The target is a polyketide cyclase/dehydrase/lipid transport protein from Micrococcales, possibly one domain of it.

Target sequence: MKFPRPTAARINVSGDAAPDIVWQRYITPATWSSWSPQIRSVDYPHRTIRAGTAGMVHAIGGVRVPFRIEQVDPDERRWVWAVKPLGLSMRLVHTVEDQAAGSRTGLEVSGPPLVVHGYALASAVALHRLVRR

Starting minibinder sequence: MSKKIKKEFLLFAKLFYRLLKKEGSNMKKITAKKEFDPDTNILTYTYESDTGDFLQVQRPYEDDDDD

Computed backbone of the complex, before any changes:
């Protein structure tokens, strides 16, 4: 019997935005297009993300990415969602940590090999914009 | 260590460096490390900038990784 082998990528990015500002940007889907160059717009029924809810990202190139919010923990500044770009299931864990000169965001992506690695690298651009003032 | 792993390890370092510079990072160098865990069969590449940015990529070790 063969067991599936896990694949993941992790990225952390530091910047000068306060952690509460970064957290608000994360949990407010209407603002995602303002810091993520891959996102054109988001269809979502609430102002801020809530566990157990679903939505649709309209990405560049006409790509539609269905998603489901799995966890939102404001006290830990951590949230989790599952996304299916082009039918490829990925799970993303986001964190925000306080730092002396601002904040540090973390992203862990798990899913299919190579896709996960490319997604993490592409996310670096979005994360750098996320953590700027 | 195989040529495939060496090329892949350096490629991710180069891509991470270029992405950070494109976004205006003040980074001057990246520290890079590769590790293999035989218990899980997982190969890990870890990159950290001198500005505290971090990238870690993981994949299973594969048969074509051997020389």
């Amino acid at each position: 019997m063969k067991f599936p082998r896990p694949t993941a990528a992790r990225i952390n990015v530091s910047g000068d935005a306060a952690p509460d500002i970064v957290w608000q940007r994360y949990i407010t889907p209407a603002t995602w297009s303002s810091w993520s160059p891959q996102i054109r717009s988001v269809d979502y029924p609430h102002r801020t993300i809530r566990a157990g809810t679903a939505g649709m990202v309209h990405a560049i190139g006409g790509v539609r990415v269905p998603f489901r919010i799995e966890q939102v923990d404001p006290d830990e500044r951590r949230w989790v969602w599952a996304v299916k770009p082009l039918g490829l299931s990925m799970r993303l864990v986001h964190t925000v940590e306080d730092q002396a000169a601002g904040s540090r965001t973390g992203l862990e992506v798990s899913g299919p090999p190579l896709v996960v690695h490319g997604y993490a690298l592409a996310s670096a651009v979005a994360l750098h914009r996320l953590v700027r003032r | 260590m195989s040529k495939k792993i060496k090329k892949e390890f350096l490629l991710f370092a180069k891509l991470f460096y270029r992405l950070l510079k494109k976004e205006g990072s003040n980074m001057k160098k990246i520290t890079a490390k590769k590790e293999f865990d035989p218990d899980t069969n997982i190969l890990t590449y870890t990159y950290e900038s001198d500005t505290g940015d971090f990238l870690q990529v993981q994949r299973p070790y594969e048969d074509d990784d051997d020389d």

All structures and binding effects described here are predicted by computation, and none is measured in a laboratory.

F54, on the binder's third strand, pairs backbone to backbone with target N12 and rests against it. Does F54→Y improve complementarity at the interface?

Prediction: No, binding is essentially unchanged. Y54 keeps both contacts, and binder Q58 gains a hydrogen bond to target R10. Backbone pairing needs no particular ring, which may be why the added hydroxyl matters little. The starting design remains the incumbent, the best design so far.

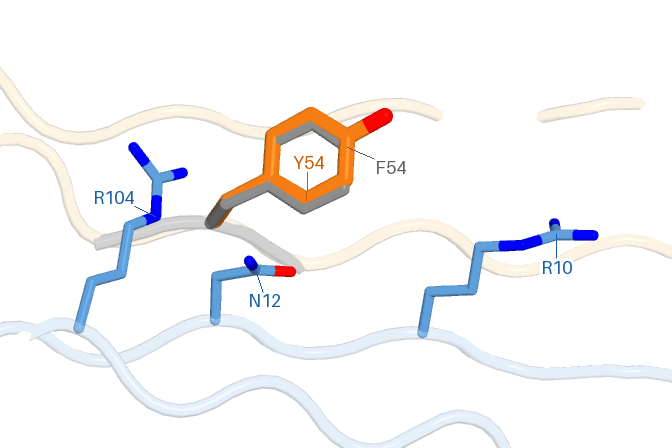
F54→Y beside target R10, N12 and R104, with the old side chain gray, the new one orange and target residues blue. Each close-up shows one of several predicted models, with close polar atoms joined by dashes; the discussion ignores those that don't recur across predictions.

Next along that strand, binder L55 only grazes target R10, I11 and L121. What does L55→A do to affinity for the target?

Prediction: Lowers it sharply. The variant has no reliable bound arrangement. Despite its light contacts, leucine may supply hydrophobic bulk that supports the binder's fold or its fit against the target.

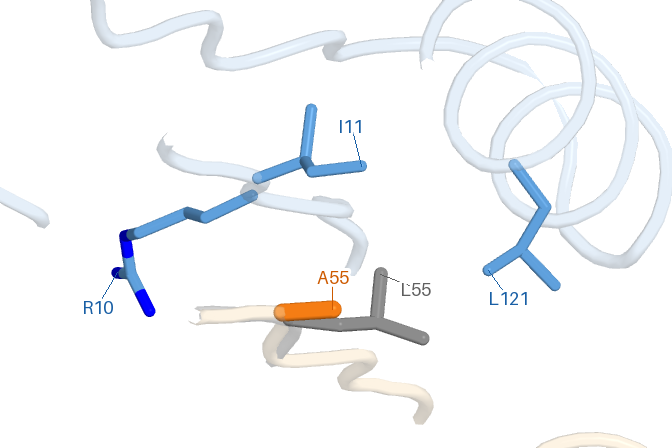
L55→A with target R10, I11 and L121.

F16, in the binder's first helix, brushes target I11 and L121. For binding, is the F16→E variant an upgrade or a downgrade?

Prediction: A large downgrade. No dependable complex emerges. The likely trouble is a charge among nonpolar neighbors, where a carboxylate gives up water and gets little in return.

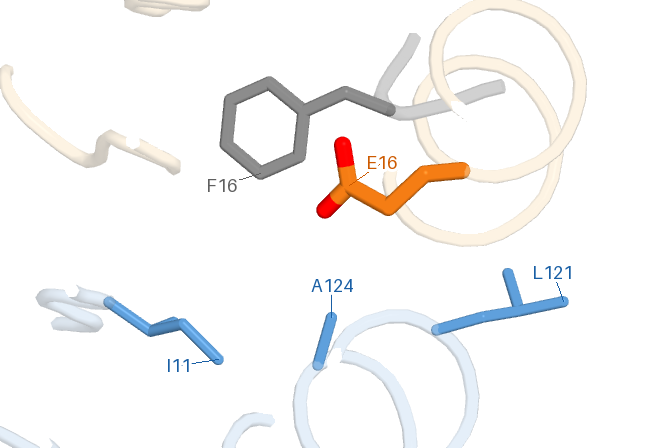
F16→E with target I11, L121 and A124.

Binder D53, on the third strand, lies against target V13 and hydrogen bonds to H128 and the backbone of S14. Does D53→S improve complementarity?

Prediction: No, binding worsens greatly. S53 loses both hydrogen bonds and only skims target N12, V13 and S14, although binder L55 now presses on target I11. Serine probably lacks the reach or charge this site favors.

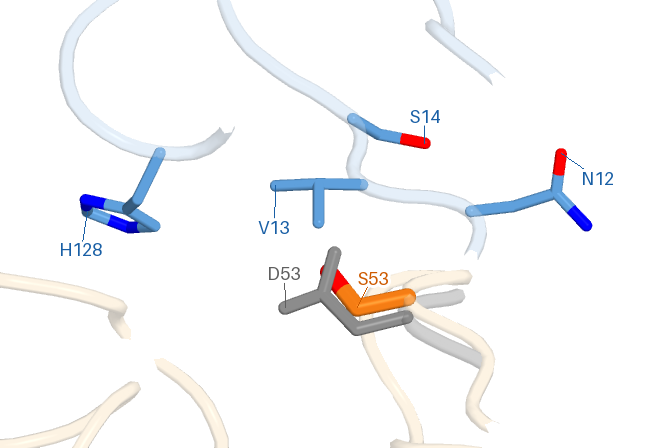
D53→S with target N12, V13, S14 and H128.

F12, in the binder's first helix, sits against H117 and L121 of the target helix. What does F12→N do to affinity?

Prediction: Lowers it steeply. The variant cannot be placed on the target with confidence. A small polar amide is presumably a poor substitute for an aromatic ring covering a histidine and a leucine.

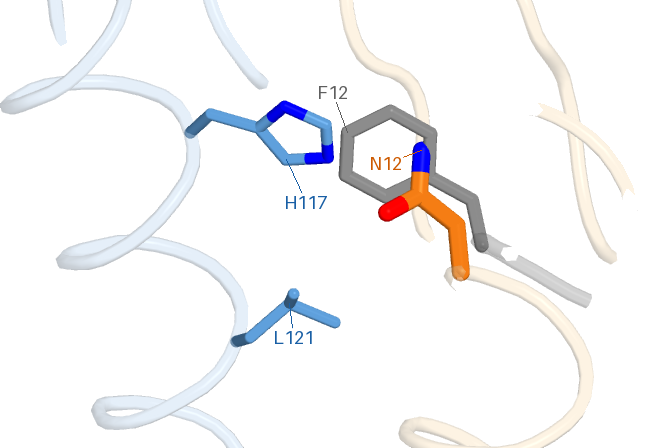
F12→N with target H117 and L121.

Binder D53 links target V13, S14 and H128 in the incumbent. Is the D53→G variant an upgrade or a downgrade?

Prediction: A severe downgrade. No convincing binding mode is found. Glycine removes the side chain that made those links, and its flexibility may also loosen the strand.

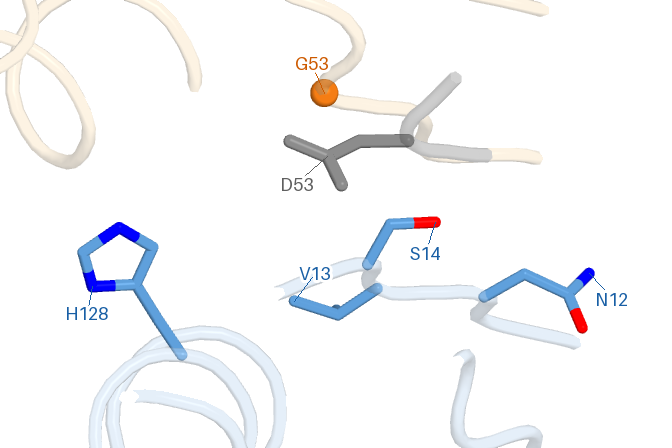
D53→G with target N12, V13, S14 and H128.

Binder L55, in light contact with target R10, I11 and L121, lies between two residues that pair with the target's backbone. Does L55→P improve complementarity?

Prediction: No, binding becomes far worse. The complex has no well-defined arrangement. Proline lacks a backbone NH and fits poorly within a sheet, so it probably distorts the strand as well as removing leucine's bulk.

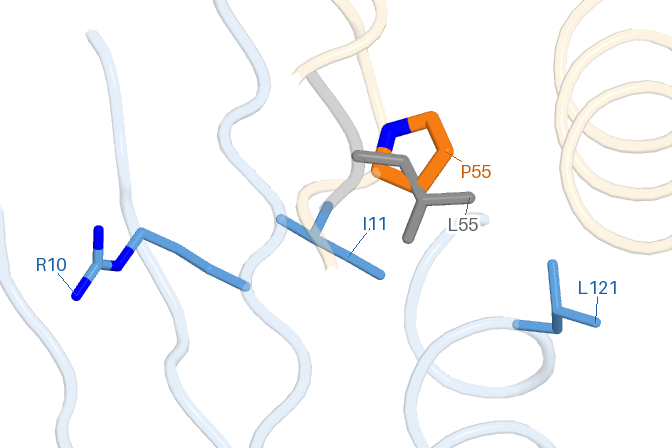
L55→P with target R10, I11 and L121.

The ring of binder F16 lies at the fringe of target I11 and L121. What does F16→D do to affinity?

Prediction: Lowers it greatly. As with glutamate, no trustworthy complex results. Both acids fare badly, suggesting that the position needs nonpolar bulk, perhaps as much for the binder's own core as for the interface.

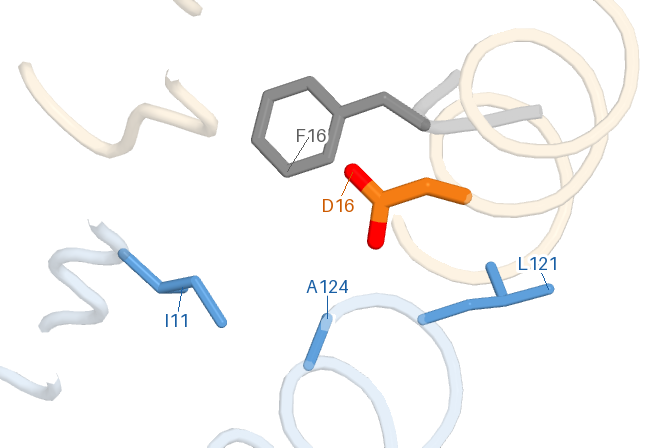
F16→D with target I11, L121 and A124.

Binder Q56, on the third strand, pairs through its backbone with target R10. Is the Q56→N variant an upgrade or a downgrade?

Prediction: A downgrade. N56 keeps the pairing and even adds packing against R10, so the contacts do not explain the loss. Asparagine's weaker preference for strands is one possible cause.

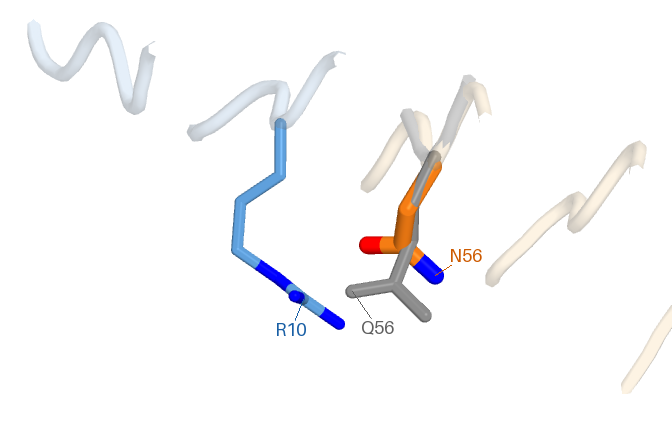
Q56→N with target R10.

The carboxylate-bearing side chain of binder D53 meets target V13, S14 and H128. Does D53→E improve complementarity?

Prediction: Yes, binding improves. E53 still lies against V13 but makes neither of aspartate's hydrogen bonds, so the contacts alone do not account for the gain. Taken with serine and glycine, the result suggests that an acidic side chain with enough reach matters more than those particular bonds. The variant becomes the incumbent.

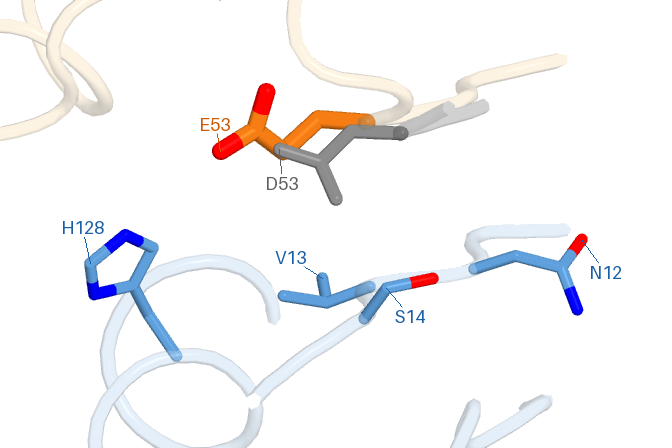
D53→E with target N12, V13, S14 and H128.

Binder V57, also on the third strand, rests on target H117. What does V57→L do to affinity?

Prediction: Raises it. L57 touches the same histidine and gains no new partner. Leucine branches farther from the backbone than valine and may simply fit this spot more comfortably. The incumbent now carries D53→E and V57→L.

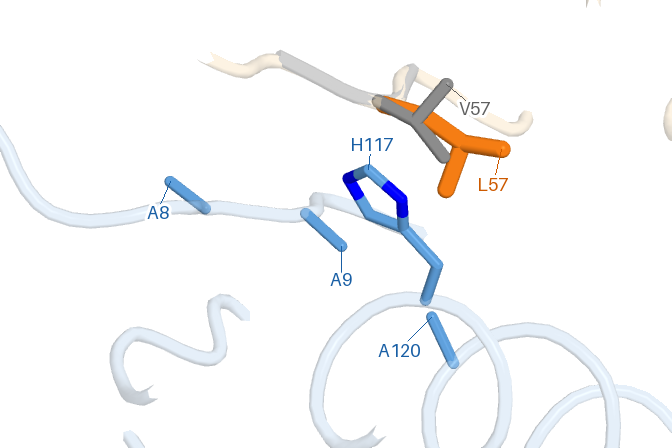
V57→L with target A8, A9, H117 and A120.

E23, in the binder's first helix, contacts target V125, H128 and R129, forming a salt bridge with the arginine. Is the E23→A variant an upgrade or a downgrade?

Prediction: An upgrade. A23 gives up R129 but stays against V125 and H128. Elsewhere, binder K22 meets target V125, binder E53 hydrogen bonds to target H128, and binder L57 reaches target A9, while binder L55 loses its packing on target I11. An exposed salt bridge is often worth little, and the smaller, helix-friendly alanine may let the surfaces settle together. The mutation joins the other two in the incumbent.

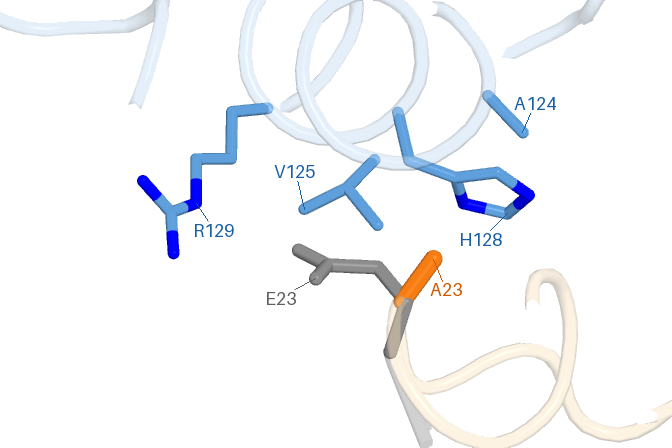
E23→A with target A124, V125, H128 and R129.

L20, in the same binder helix, makes only glancing contact with target A124. Does L20→I improve complementarity?

Prediction: No, binding stays about the same. I20 grazes target A124 and H128, while binder K22 and E53 lose their packing on target V125 and V13, respectively. This peripheral site seems to accept either nonpolar shape. The incumbent keeps L20.

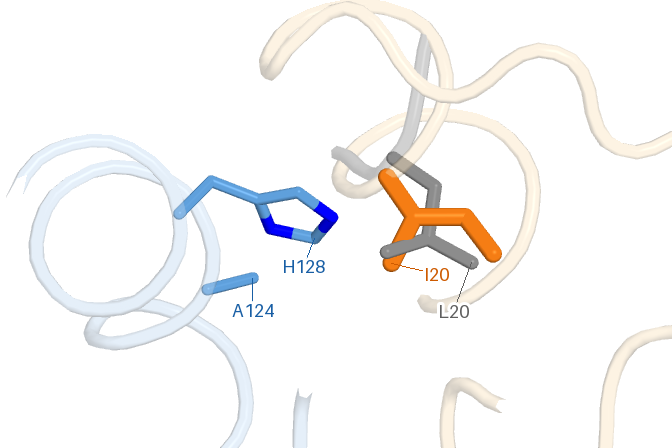
L20→I with target A124 and H128.

N41, on the binder's second strand, just reaches R5 in a target loop. What does N41→E do to affinity?

Prediction: Leaves it about unchanged. E41 finds no lasting partner on the target, and binder I42 slips off R5. An acid near an arginine does not guarantee a salt bridge, perhaps because both remain mobile in water. The mutation is not kept.

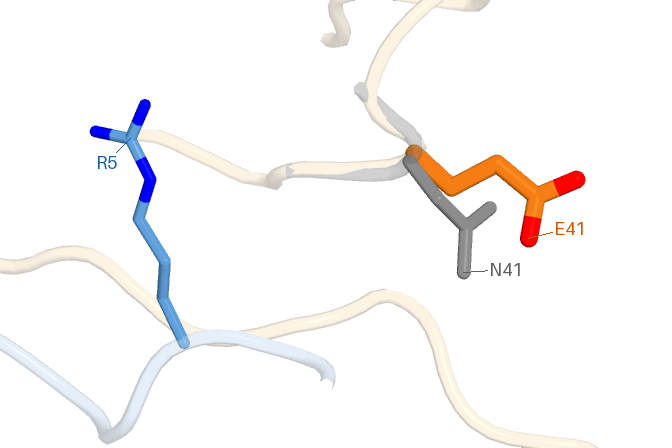
N41→E with target R5.

Binder L57 now touches both A9 on the target strand and H117 on the target helix. Is the L57→V variant, which restores the starting residue, an upgrade or a downgrade?

Prediction: A downgrade. V57 holds on to H117 but no longer reaches A9. Leucine thus outdoes valine both with and without E23→A. Since its earlier advantage came without the A9 contact, side-chain shape may matter more than that contact does.

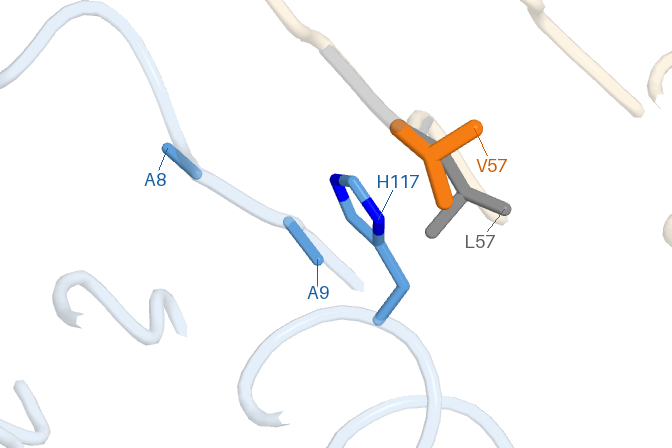
L57→V with target A8, A9 and H117.

K22, in the binder's first helix, leans on target V125. Does K22→M improve complementarity?

Prediction: No, binding is roughly unchanged. M22 covers the same valine, while binder R59 gains contact with target P113 and binder I42 loses target R5. Lysine's hydrocarbon stem probably already supplies what methionine offers. K22 stays.

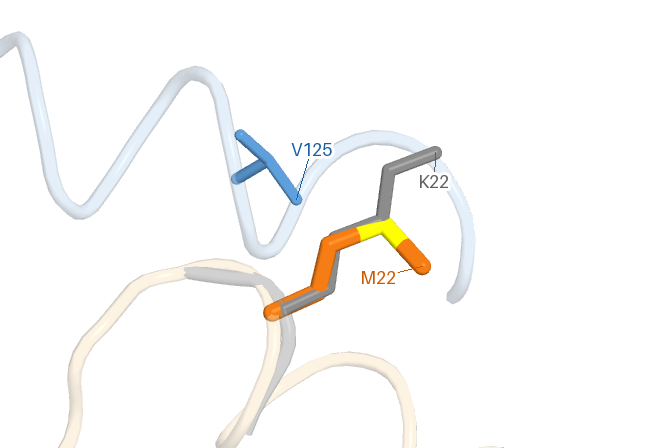
K22→M with target V125.

Binder L57 offers a nonpolar surface to target A9 and H117. What does L57→K do to affinity?

Prediction: Lowers it markedly. K57 still lies on H117 and hydrogen bonds to its backbone, but loses A9. Binder K22 comes off target V125, binder L55 comes off target L121, and binder Q58 loses its backbone hydrogen bond to target H117. Accommodating a long, charged side chain here appears to disturb the wider interface.

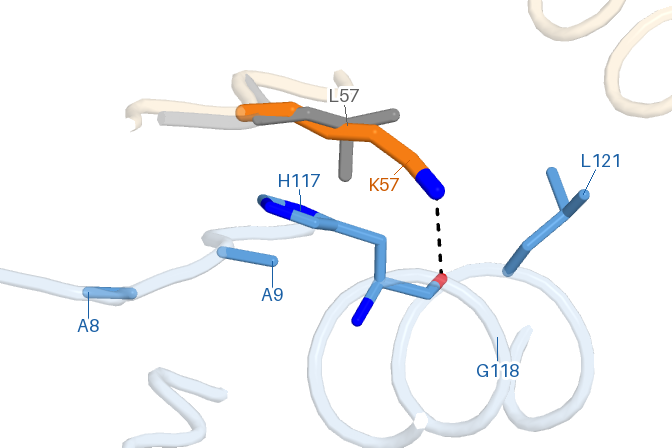
L57→K with target A8, A9, H117, G118 and L121.

With binder L57 spanning target A9 and H117 in the incumbent, is the L57→A variant an upgrade or a downgrade?

Prediction: Neither; a sideways move. A57 keeps H117 and loses A9, just as valine does, so the contacts cannot explain why alanine holds level while valine falls behind. Size alone is not the rule, and valine's branching next to the backbone may be the awkward feature. The incumbent retains L57.

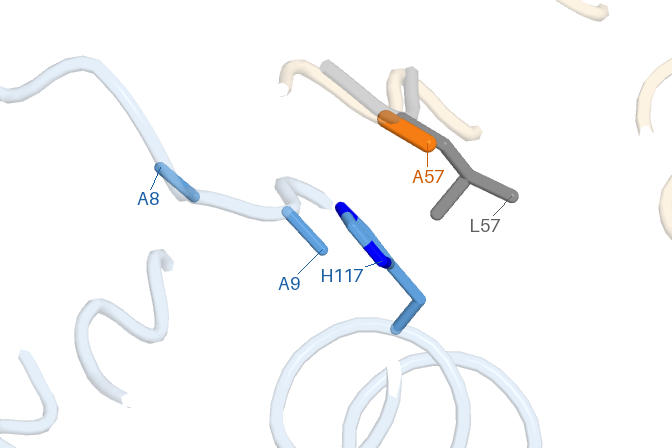
L57→A with target A8, A9 and H117.

In the present incumbent, binder L55 sits firmly against target L121. Does L55→P improve complementarity in this setting?

Prediction: No, binding worsens drastically. Once again, no credible bound arrangement is found. The three accepted mutations do not make up for what is probably a distorted strand and a missing hydrophobic side chain.

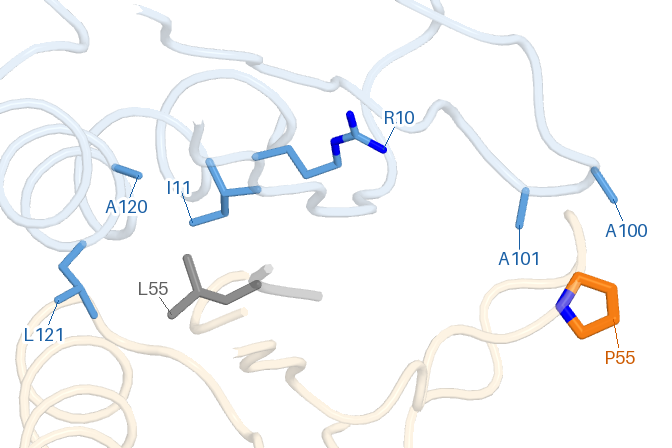
L55→P, overlaid on the earlier design's pose, with target R10, I11, A100, A101, A120 and L121.

The best design overall carries E23→A, D53→E and V57→L. It is predicted to bind far better than the starting design, and its interface is modelled with confidence.

Final minibinder sequence: MSKKIKKEFLLFAKLFYRLLKKAGSNMKKITAKKEFDPDTNILTYTYESDTGEFLQLQRPYEDDDDD

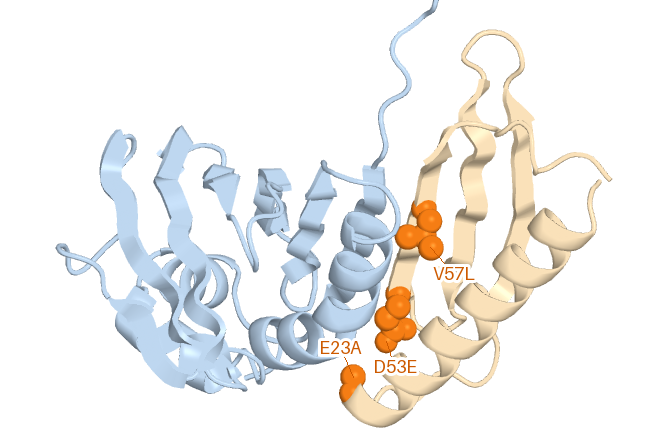
The whole final complex, with the target pale blue, the binder pale orange and side chains that differ from the start as orange spheres.

What does this target want from a binder? The predictions favor an intact strand laid alongside its own, with binder F54, Q56 and Q58 pairing backbone to backbone with target N12, R10 and A8. Phenylalanine and tyrosine serve equally at binder position 54, while glutamine is preferred to asparagine at 56.

They also favor a hydrophobic cover for the target helix. Binder F12, L15, F16, L19 and L55 gather around target L121, and binder F12 and L57 lie on target H117. Positions 12, 16 and 55 appear to need large nonpolar side chains, while 57 does best with leucine or alanine. Near target V13 and H128, binder position 53 favors an acid, glutamate above aspartate. Against target V125 and H128, alanine at binder position 23 is preferred to a salt-bridging glutamate. The substitutions tried at binder positions 20, 22 and 41 make little predicted difference.

The binder changes to avoid, by these predictions, are asparagine at 12, acids at 16, serine or glycine at 53, alanine or proline at 55, and lysine or, less severely, valine at 57.